# Fitting a Nanobody to a DsrE/DsrF-like Protein

A binding site that mixes hydrophobic side chains, charges and exposed backbone poses a chemical problem: covering nonpolar surface is favorable, but each polar group that loses its water needs a new partner. The target here, a DsrE/DsrF-like family protein from Alteromonas, presented such a site to a nanobody. All structures and binding effects described here were predicted by computation, not measured.

Target sequence: MLITISTPILSTEYKQLIEATYEQSTSTYVVFVGDGVYAPALNTAFFERLANTVKSTVKDKSTLNLSFLSTDADTRGANLPEHINPISHKELAAISAKNQHWIPLS

Starting nanobody: ELQLVESGGGLVQAGGSLTVSCAASGFTRQKSDTHWSRQAPGKERELVATITHDGERYYADTVKGRFTISRDNAKNTLYLQMNSLKPEDTAMYYCARRSSSSGRGKYWGQGTQVTVSG

Modelled complex:
Amino acid sequence: MLITISTPILSTEYKQLIEATYEQSTSTYVVFVGDGVYAPALNTAFFERLANTVKSTVKDKSTLNLSFLSTDADTRGANLPEHINPISHKELAAISAKNQHWIPLS
Amino acid sequence: ELQLVESGGGLVQAGGSLTVSCAASGFTRQKSDTHWSRQAPGKERELVATITHDGERYYADTVKGRFTISRDNAKNTLYLQMNSLKPEDTAMYYCARRSSSSGRGKYWGQGTQVTVSG
């Protein structure tokens, strides 16, 4: 499952959707793009909660990958936490090609 | 060469208001996103607010509804209006913007201290 986040504003509905997707999928990719590269720093409580949920839920081998487009962060001067991986447009295309379902949050 | 100077910090009582400013001098060849960040003693620097090159404004949850970022492009000045101040807002406040030439050229001023008593 691929979720792209292009907005730094995460509504309650978006947060619930991200959490539900992780709980129902064996592999979830969350990629911050555009202005979404500000989302981790502006929603720290949510991403801390999400990280704690991942650590405590080792059943079913569910995985969560958090990544950001490095060019979008660089052009904006955004700083992302160390655990969120920088990726290229080519890497995002590869993630998109691997995932049958894509949920854009804008 | 780009230089950023923060000013307007000071001591204020809880519930009070304060506006901090960031004057930029030097090159401004292209629009860029500009930010306010803060660092309290013993804590990591945190993003407080961003105004994008297109004028969109974004805020950390901890300040949303209380703080307003703005800029005056004619004066090359960025502002942060802080209302309903709390003791946990005590920090050194920094403005920042990206250099247009190299992704590592994020420029920071020396900061302005905001202290909220009370």
């Amino acid at each position: 499952m691929l979720i792209t986040i292009s907005t730094p504003i995460l509504s309650t509905e978006y947060k619930q959707l991200i959490e539900a997707t992780y709980e129902q999928s064996t592999s979830t990719y969350v990629v911050f793009v555009g202005d979404g590269v500000y989302a981790p720093a502006l929603n720290t409580a949510f991403f801390e909660r999400l990280a704690n949920t991942v650590k405590s839920t080792v059943k079913d081998k569910s995985t969560l990958n958090l990544s950001f487009l490095s060019t979008d962060a660089d052009t904006r001067g955004a700083n992302l936490p160390e655990h969120i991986n920088p990726i290229s447009h080519k890497e995002l295309a590869a993630i998109s090609a691997k995932n049958q379902h894509w949920i854009p949050l804008s | 060469e780009l230089q950023l100077v923060e000013s307007g910090g000071g001591l204020v009582q809880a519930g009070g208001s304060l506006t901090v400013s960031c004057a930029a001098s030097g090159f401004t060849r292209q629009k860029s996103d500009t930010h306010w960040s803060r660092q309290a003693p013993g804590k990591e620097r945190e993003l407080v607010a961003t105004i994008t090159h297109d004028g969109e404004r974004y805020y950390a949850d901890t300040v949303k509804g209380r703080f307003t970022i703005s800029r005056d492009n004619a004066k090359n000045t960025l502002y942060l209006q802080m209302n309903s101040l709390k003791p946990e807002d005590t920090a050194m406040y920094y403005c920042a913007r990206r250099s247009s030439s190299s992704g590592r050229g994020k420029y920071w001023g020396q900061g302005t201290q905001v202290t909220v008593s009370g």

Residues are numbered sequentially along each chain, without an antibody numbering scheme. At the start, the binder's Asp33 and His35 in CDR1 and Thr50 in CDR2 surrounded Tyr38, on a target helix. Binder Tyr58 lay against target Pro8, Ile9 and Asp35, while CDR3 reached the target loop carrying Gly77 and Asn79. Each step mutated the best design so far, called the parent.

## CDR3 and the helix at target Asp74

Step 1 introduced S99N/S101Q/S102N into CDR3, and predicted binding was stronger. None of the serines had held a steady contact. Asn102 now rested on target Pro86 and made a backbone hydrogen bond to target Asp74, which Asn99 and Gln101 only grazed. The longer amides may have extended the loop's reach, although their contributions could not be separated. This design became the parent.

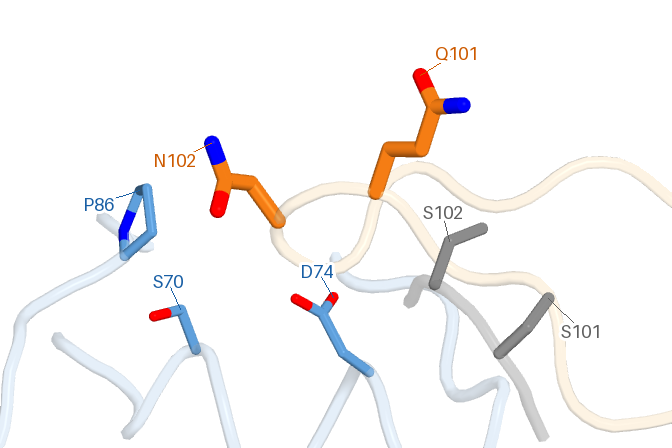
S102N and S101Q near target Ser70, Asp74 and Pro86, with the old binder overlaid on the new pose (old side chains gray, new ones orange, target residues blue). Dashes in these pictures mark polar contacts in a single prediction; the text counts only contacts that most of the models share.

## The surface around target Tyr38 and its neighboring loops

Step 2 combined D33Y in CDR1 with G103P in CDR3, giving far weaker predicted binding and no reliable pose. Binder Asp33 had hydrogen-bonded to target Tyr38, and the backbone of binder Gly103 to target Asp74 and Leu80. Proline restricts the backbone and lacks an amide hydrogen, so it may have disrupted that pairing, but the tyrosine could also have contributed.

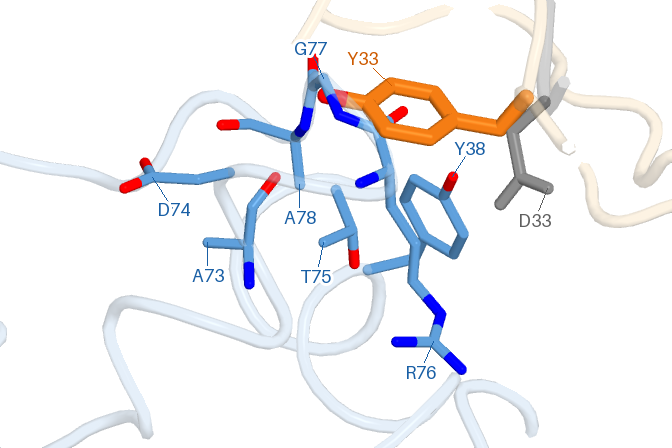
D33Y overlaid on the parent's pose, near target Tyr38 and Arg76.

In step 3, Y58N/R97Y was expected to be a much weaker binder and could not be placed with confidence. Tyr58 in CDR2 had covered target Pro8 and Ile9 and hydrogen-bonded to target Asp35, whereas Arg97 in CDR3 had merely brushed target Gly77. Loss of the ring at 58 was a plausible cause, though not an isolated one.

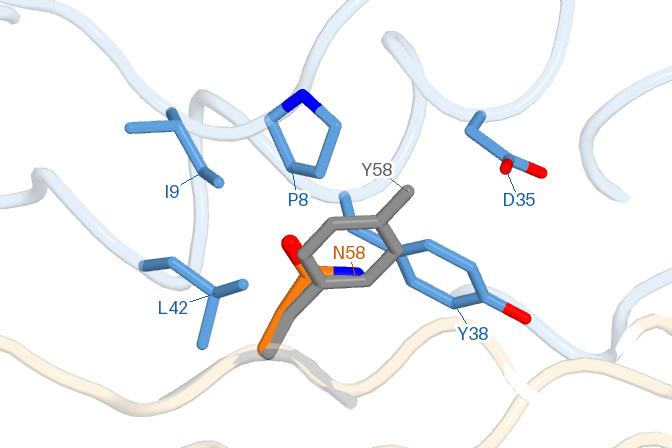
Y58N overlaid on the parent's pose, near target Pro8, Ile9 and Asp35.

Step 4 made the single CDR2 mutation T50K, and predicted binding fell sharply. Threonine had sat against target Tyr38; with lysine, no dependable complex emerged. A long, charged side chain probably fitted poorly beside that ring.

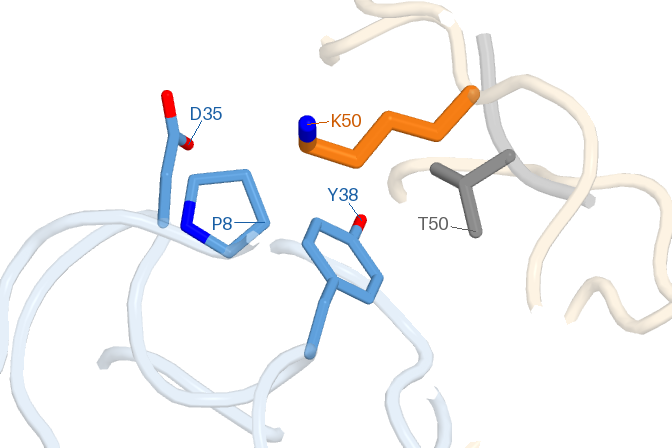
T50K with target Pro8, Asp35 and Tyr38.

For step 5, D33Y/N102F, predicted binding was far weaker. The mutations replaced the aspartate touching target Tyr38 and Arg76 and the asparagine lying on target Pro86. Either new ring might have crowded the interface, but the pose was too uncertain to show which.

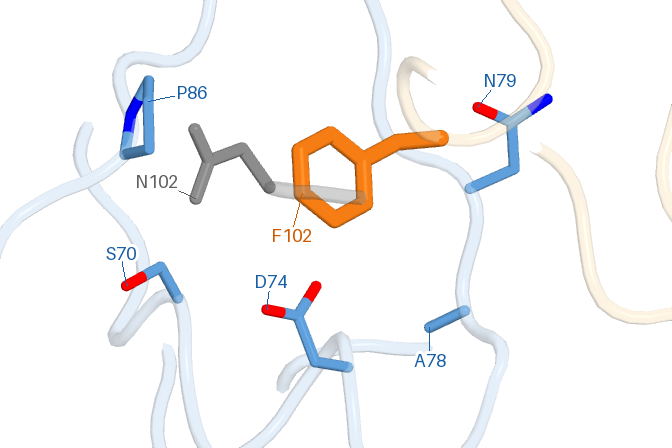
N102F overlaid on the parent's pose, near target Ser70, Asp74 and Pro86.

T50F, in step 6, was expected to be a far weaker binder. Phenylalanine might in principle stack on target Tyr38, yet it yielded no convincing pose. Since both a charged and a nonpolar replacement had fared badly, size was the likelier constraint at binder position 50.

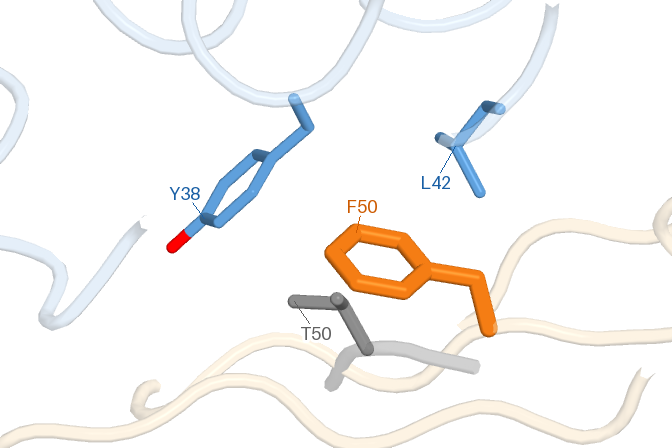
T50F with target Tyr38 and Leu42.

Step 7 tested Y58M alone, which greatly weakened predicted binding and left the pose unsettled. Methionine is hydrophobic but offers neither a flat ring for target Pro8 and Ile9 nor a hydroxyl for target Asp35. Hydrophobicity alone seemed insufficient here.

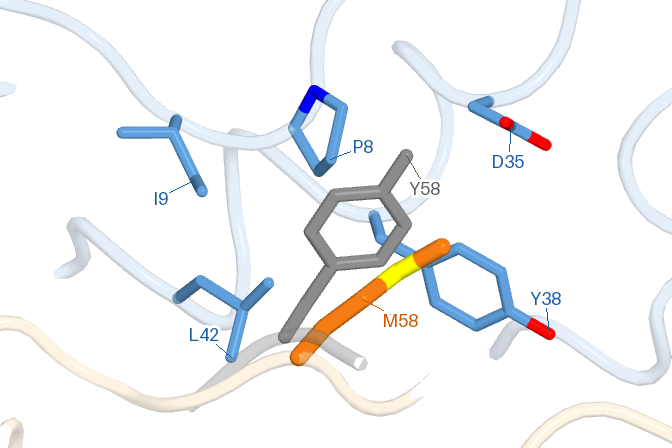
Y58M with target Pro8, Ile9 and Asp35.

Step 8 altered CDR3 with R98E/G103Y/Y107I, and predicted binding dropped steeply. In the parent, binder Arg98 lay against target Thr75, binder Gly103 paired with the backbone of target Leu80, and binder Tyr107 skimmed target Asn79. A new negative charge near target Asp74, or a bulky ring in place of glycine, could explain why no reliable pose remained.

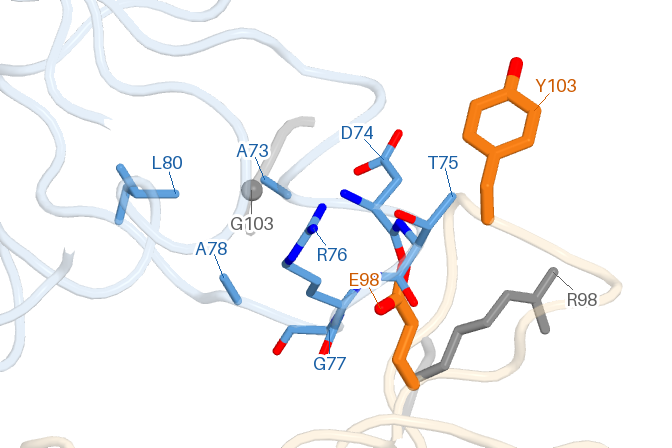
G103Y and R98E overlaid on the parent's pose, near target Asp74, Thr75 and Leu80.

A much weaker binder was expected from step 9, D33W/R98Y/S100H. Rings replaced the binder's partners for target Tyr38 and Thr75, along with a serine that had hydrogen-bonded to the backbone of target Ala78. Their combined bulk may have been excessive, but without a trustworthy structure the cause stayed open.

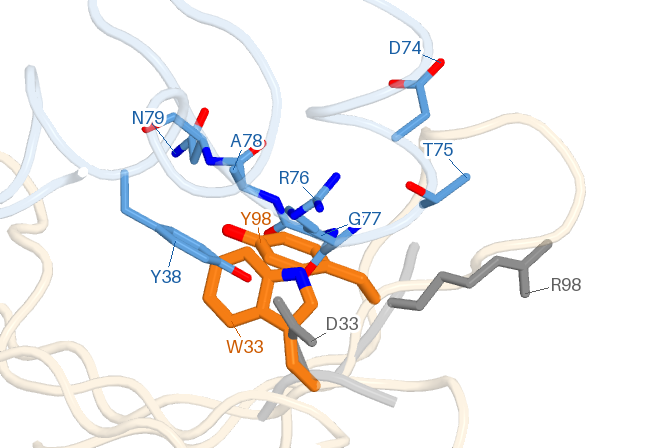
D33W and R98Y overlaid on the parent's pose, near target Tyr38, Thr75 and Arg76.

Step 10, T50F/Y58D/S100R, made predicted binding far weaker, with no settled pose. T50F had already been damaging alone. In addition, Y58D put a carboxylate where tyrosine had bonded to target Asp35, inviting repulsion, and S100R replaced the small serine beside target Asp74 and Gly77.

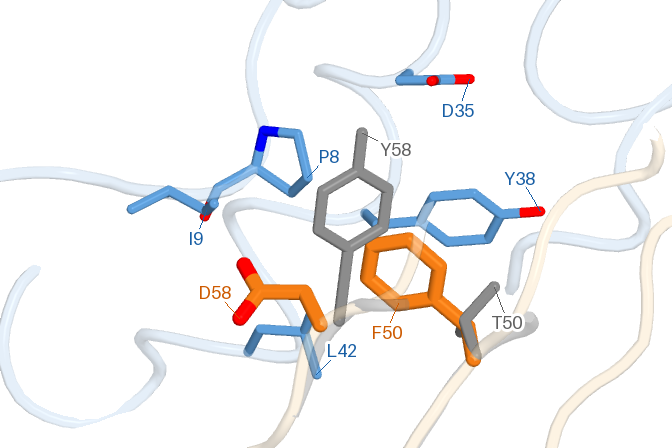
Y58D and T50F overlaid on the parent's pose, near target Ile9, Asp35 and Tyr38.

Step 11 made the mutation T50V, and predicted binding strengthened. Valine leaned on target Tyr38 just as threonine had. The two have nearly the same branched shape, but valine carries a methyl in place of the hydroxyl, which probably suited the aromatic neighbor without demanding more room. This variant became the parent.

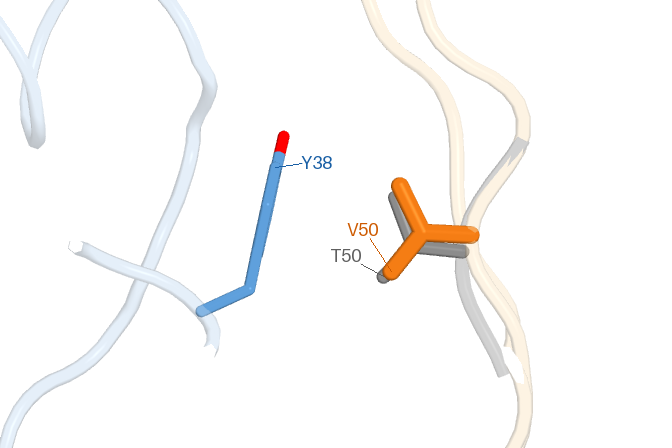
T50V with target Tyr38.

## CDR1 and the edge of CDR3

Step 12 paired H35N in CDR1 with S100F in CDR3, and the variant was expected to be a weaker binder. Binder Asn35 kept the histidine's hydrogen bond to the backbone of target Gly77, and binder Phe100, like the serine in this parent, only grazed target Asp74. The contacts did not explain the loss.

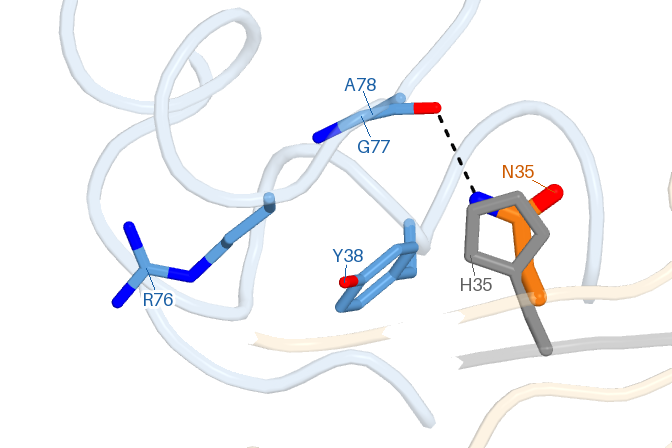
H35N with target Tyr38, Arg76 and Gly77.

With S100N alone, in step 13, predicted binding was essentially unchanged. The asparagine also made only glancing contact with target Asp74. Elsewhere, binder His35 gained a hydrogen bond to the backbone of target Arg76 while binder Gly103 lost its bond to target Asp74, perhaps an even trade. The parent was retained.

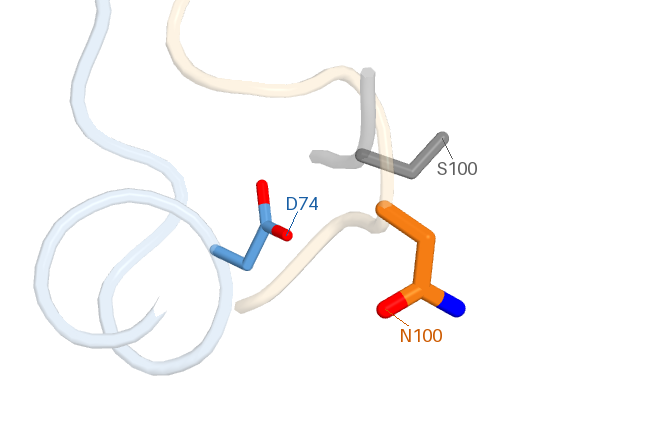
S100N with target Asp74.

Step 14, D33F/S100N, was expected to be a stronger binder. Because S100N alone had been neutral, the gain pointed to D33F. Binder Asp33 had hydrogen-bonded to target Tyr38 and formed a salt bridge with target Arg76, but it also sat near the negative charge of target Asp35. Phe33 made no steady contact itself. Instead, binder Thr34 gained hydrogen bonds to target Tyr38 and the backbone of target Arg76, and binder His35 settled against that tyrosine.

Removing the repulsion may have let the neighbors seat better. The earlier variants with aromatic residues at 33 had carried other mutations on a different parent, so they had never shown that a ring was forbidden there. Both mutations were carried forward.

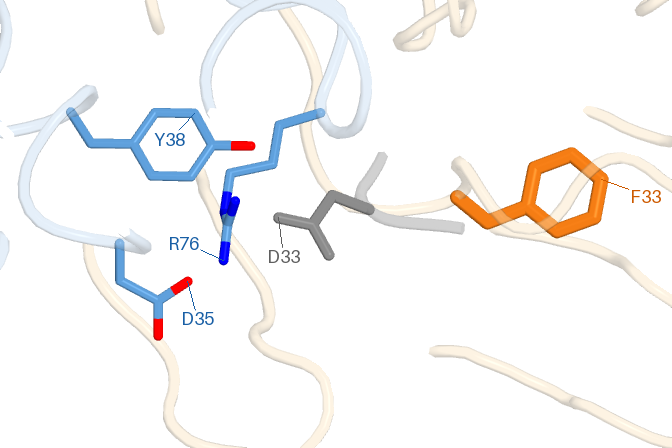
D33F with target Asp35, Tyr38 and Arg76.

## CDR3 and the loop at target Leu80

In step 15, R104M made predicted binding much weaker. The arginine had lain against target Phe68 and hydrogen-bonded to the target backbone at Leu80, Pro81, Glu82 and Ile84. Methionine, whose side chain cannot donate such bonds, held no lasting contact. The pose shifted, binder Thr34 lost its bond to target Tyr38, and binder Arg98 approached the like charge of target Arg76. Arg104 thus appeared to anchor the whole arrangement.

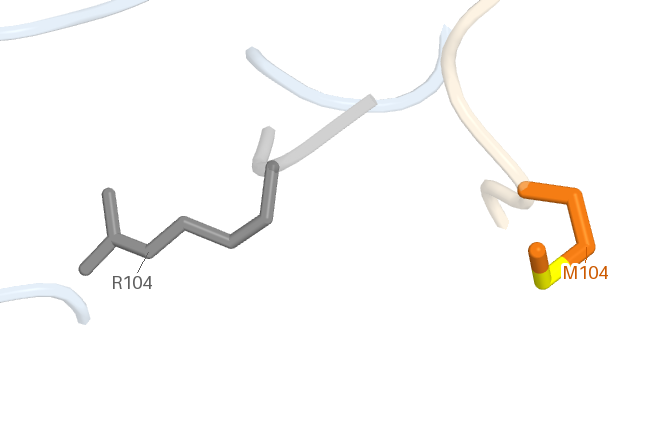
R104M with the old binder overlaid on the new pose and no target residue drawn.

## The contacts at target Tyr38, Thr75 and Arg76

Step 16 introduced H35W/V50F/Q101W across the three CDRs, and a far weaker binder was expected. Binder His35 and Val50 had both touched target Tyr38, the histidine also hydrogen-bonding to it, while binder Gln101 had scarcely reached target Asp74. No reliable pose emerged. Crowding around the tyrosine was a reasonable inference, consistent with T50F.

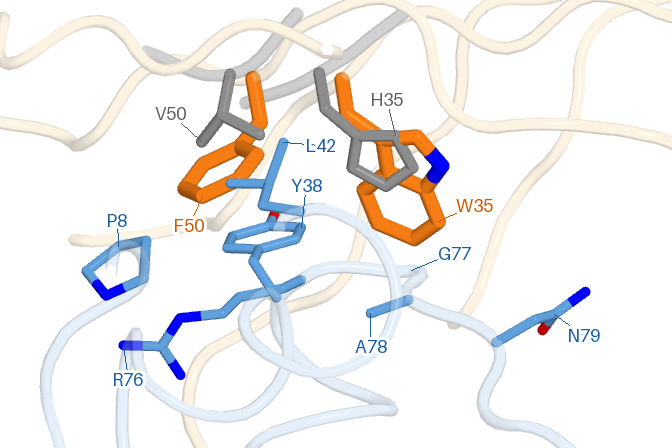
H35W and V50F overlaid on the parent's pose, near target Tyr38, Leu42 and Arg76.

After T34M/V50T/R98G in step 17, predicted binding was much weaker and the pose uncertain. The mutations replaced the threonine bonded to target Tyr38 and Arg76, reversed the favorable change at 50, and removed the side chain resting on target Thr75. Their shares of the loss could not be separated.

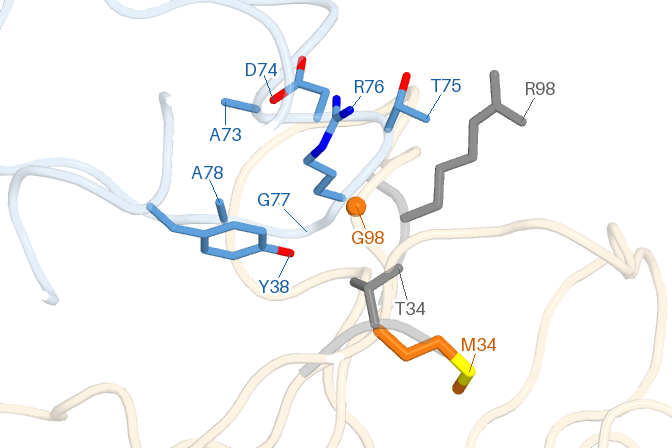
R98G and T34M overlaid on the parent's pose, near target Tyr38, Thr75 and Arg76.

## The interface as a whole

The best design came from step 14 and carried D33F/T50V/S99N/S100N/S101Q/S102N. It was expected to be a far stronger binder than the starting nanobody, and its interface was modelled with confidence.

Final nanobody: ELQLVESGGGLVQAGGSLTVSCAASGFTRQKSFTHWSRQAPGKERELVAVITHDGERYYADTVKGRFTISRDNAKNTLYLQMNSLKPEDTAMYYCARRNNQNGRGKYWGQGTQVTVSG

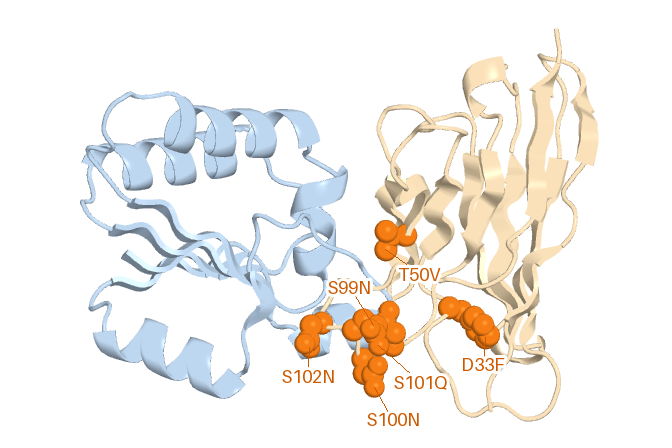
The final complex, with the target pale blue, the binder pale orange and side chains that differ from the start as orange spheres.

The predictions favored a binder that held two regions of this target. Around target Tyr38, they favored hydrogen-bonding residues at binder positions 34 and 35, a small nonpolar valine at 50, and phenylalanine over aspartate at 33. Nearby, the binder's Tyr58 ring and framework Leu47 covered the hydrophobic patch formed by target Pro8, Ile9, Ala41 and Leu42.

Along the target segment from Asp74 to Ile84, the favored binder paired its backbone through Asn99, Asn102, Gly103 and Gly105, rested Arg98 on target Thr75, and used Arg104 to bond to the loop's exposed backbone. The predictions argued against large side chains at binder position 50, against giving up the tyrosine at 58 or the arginine at 104, and, less conclusively, against replacing the glycine at 103.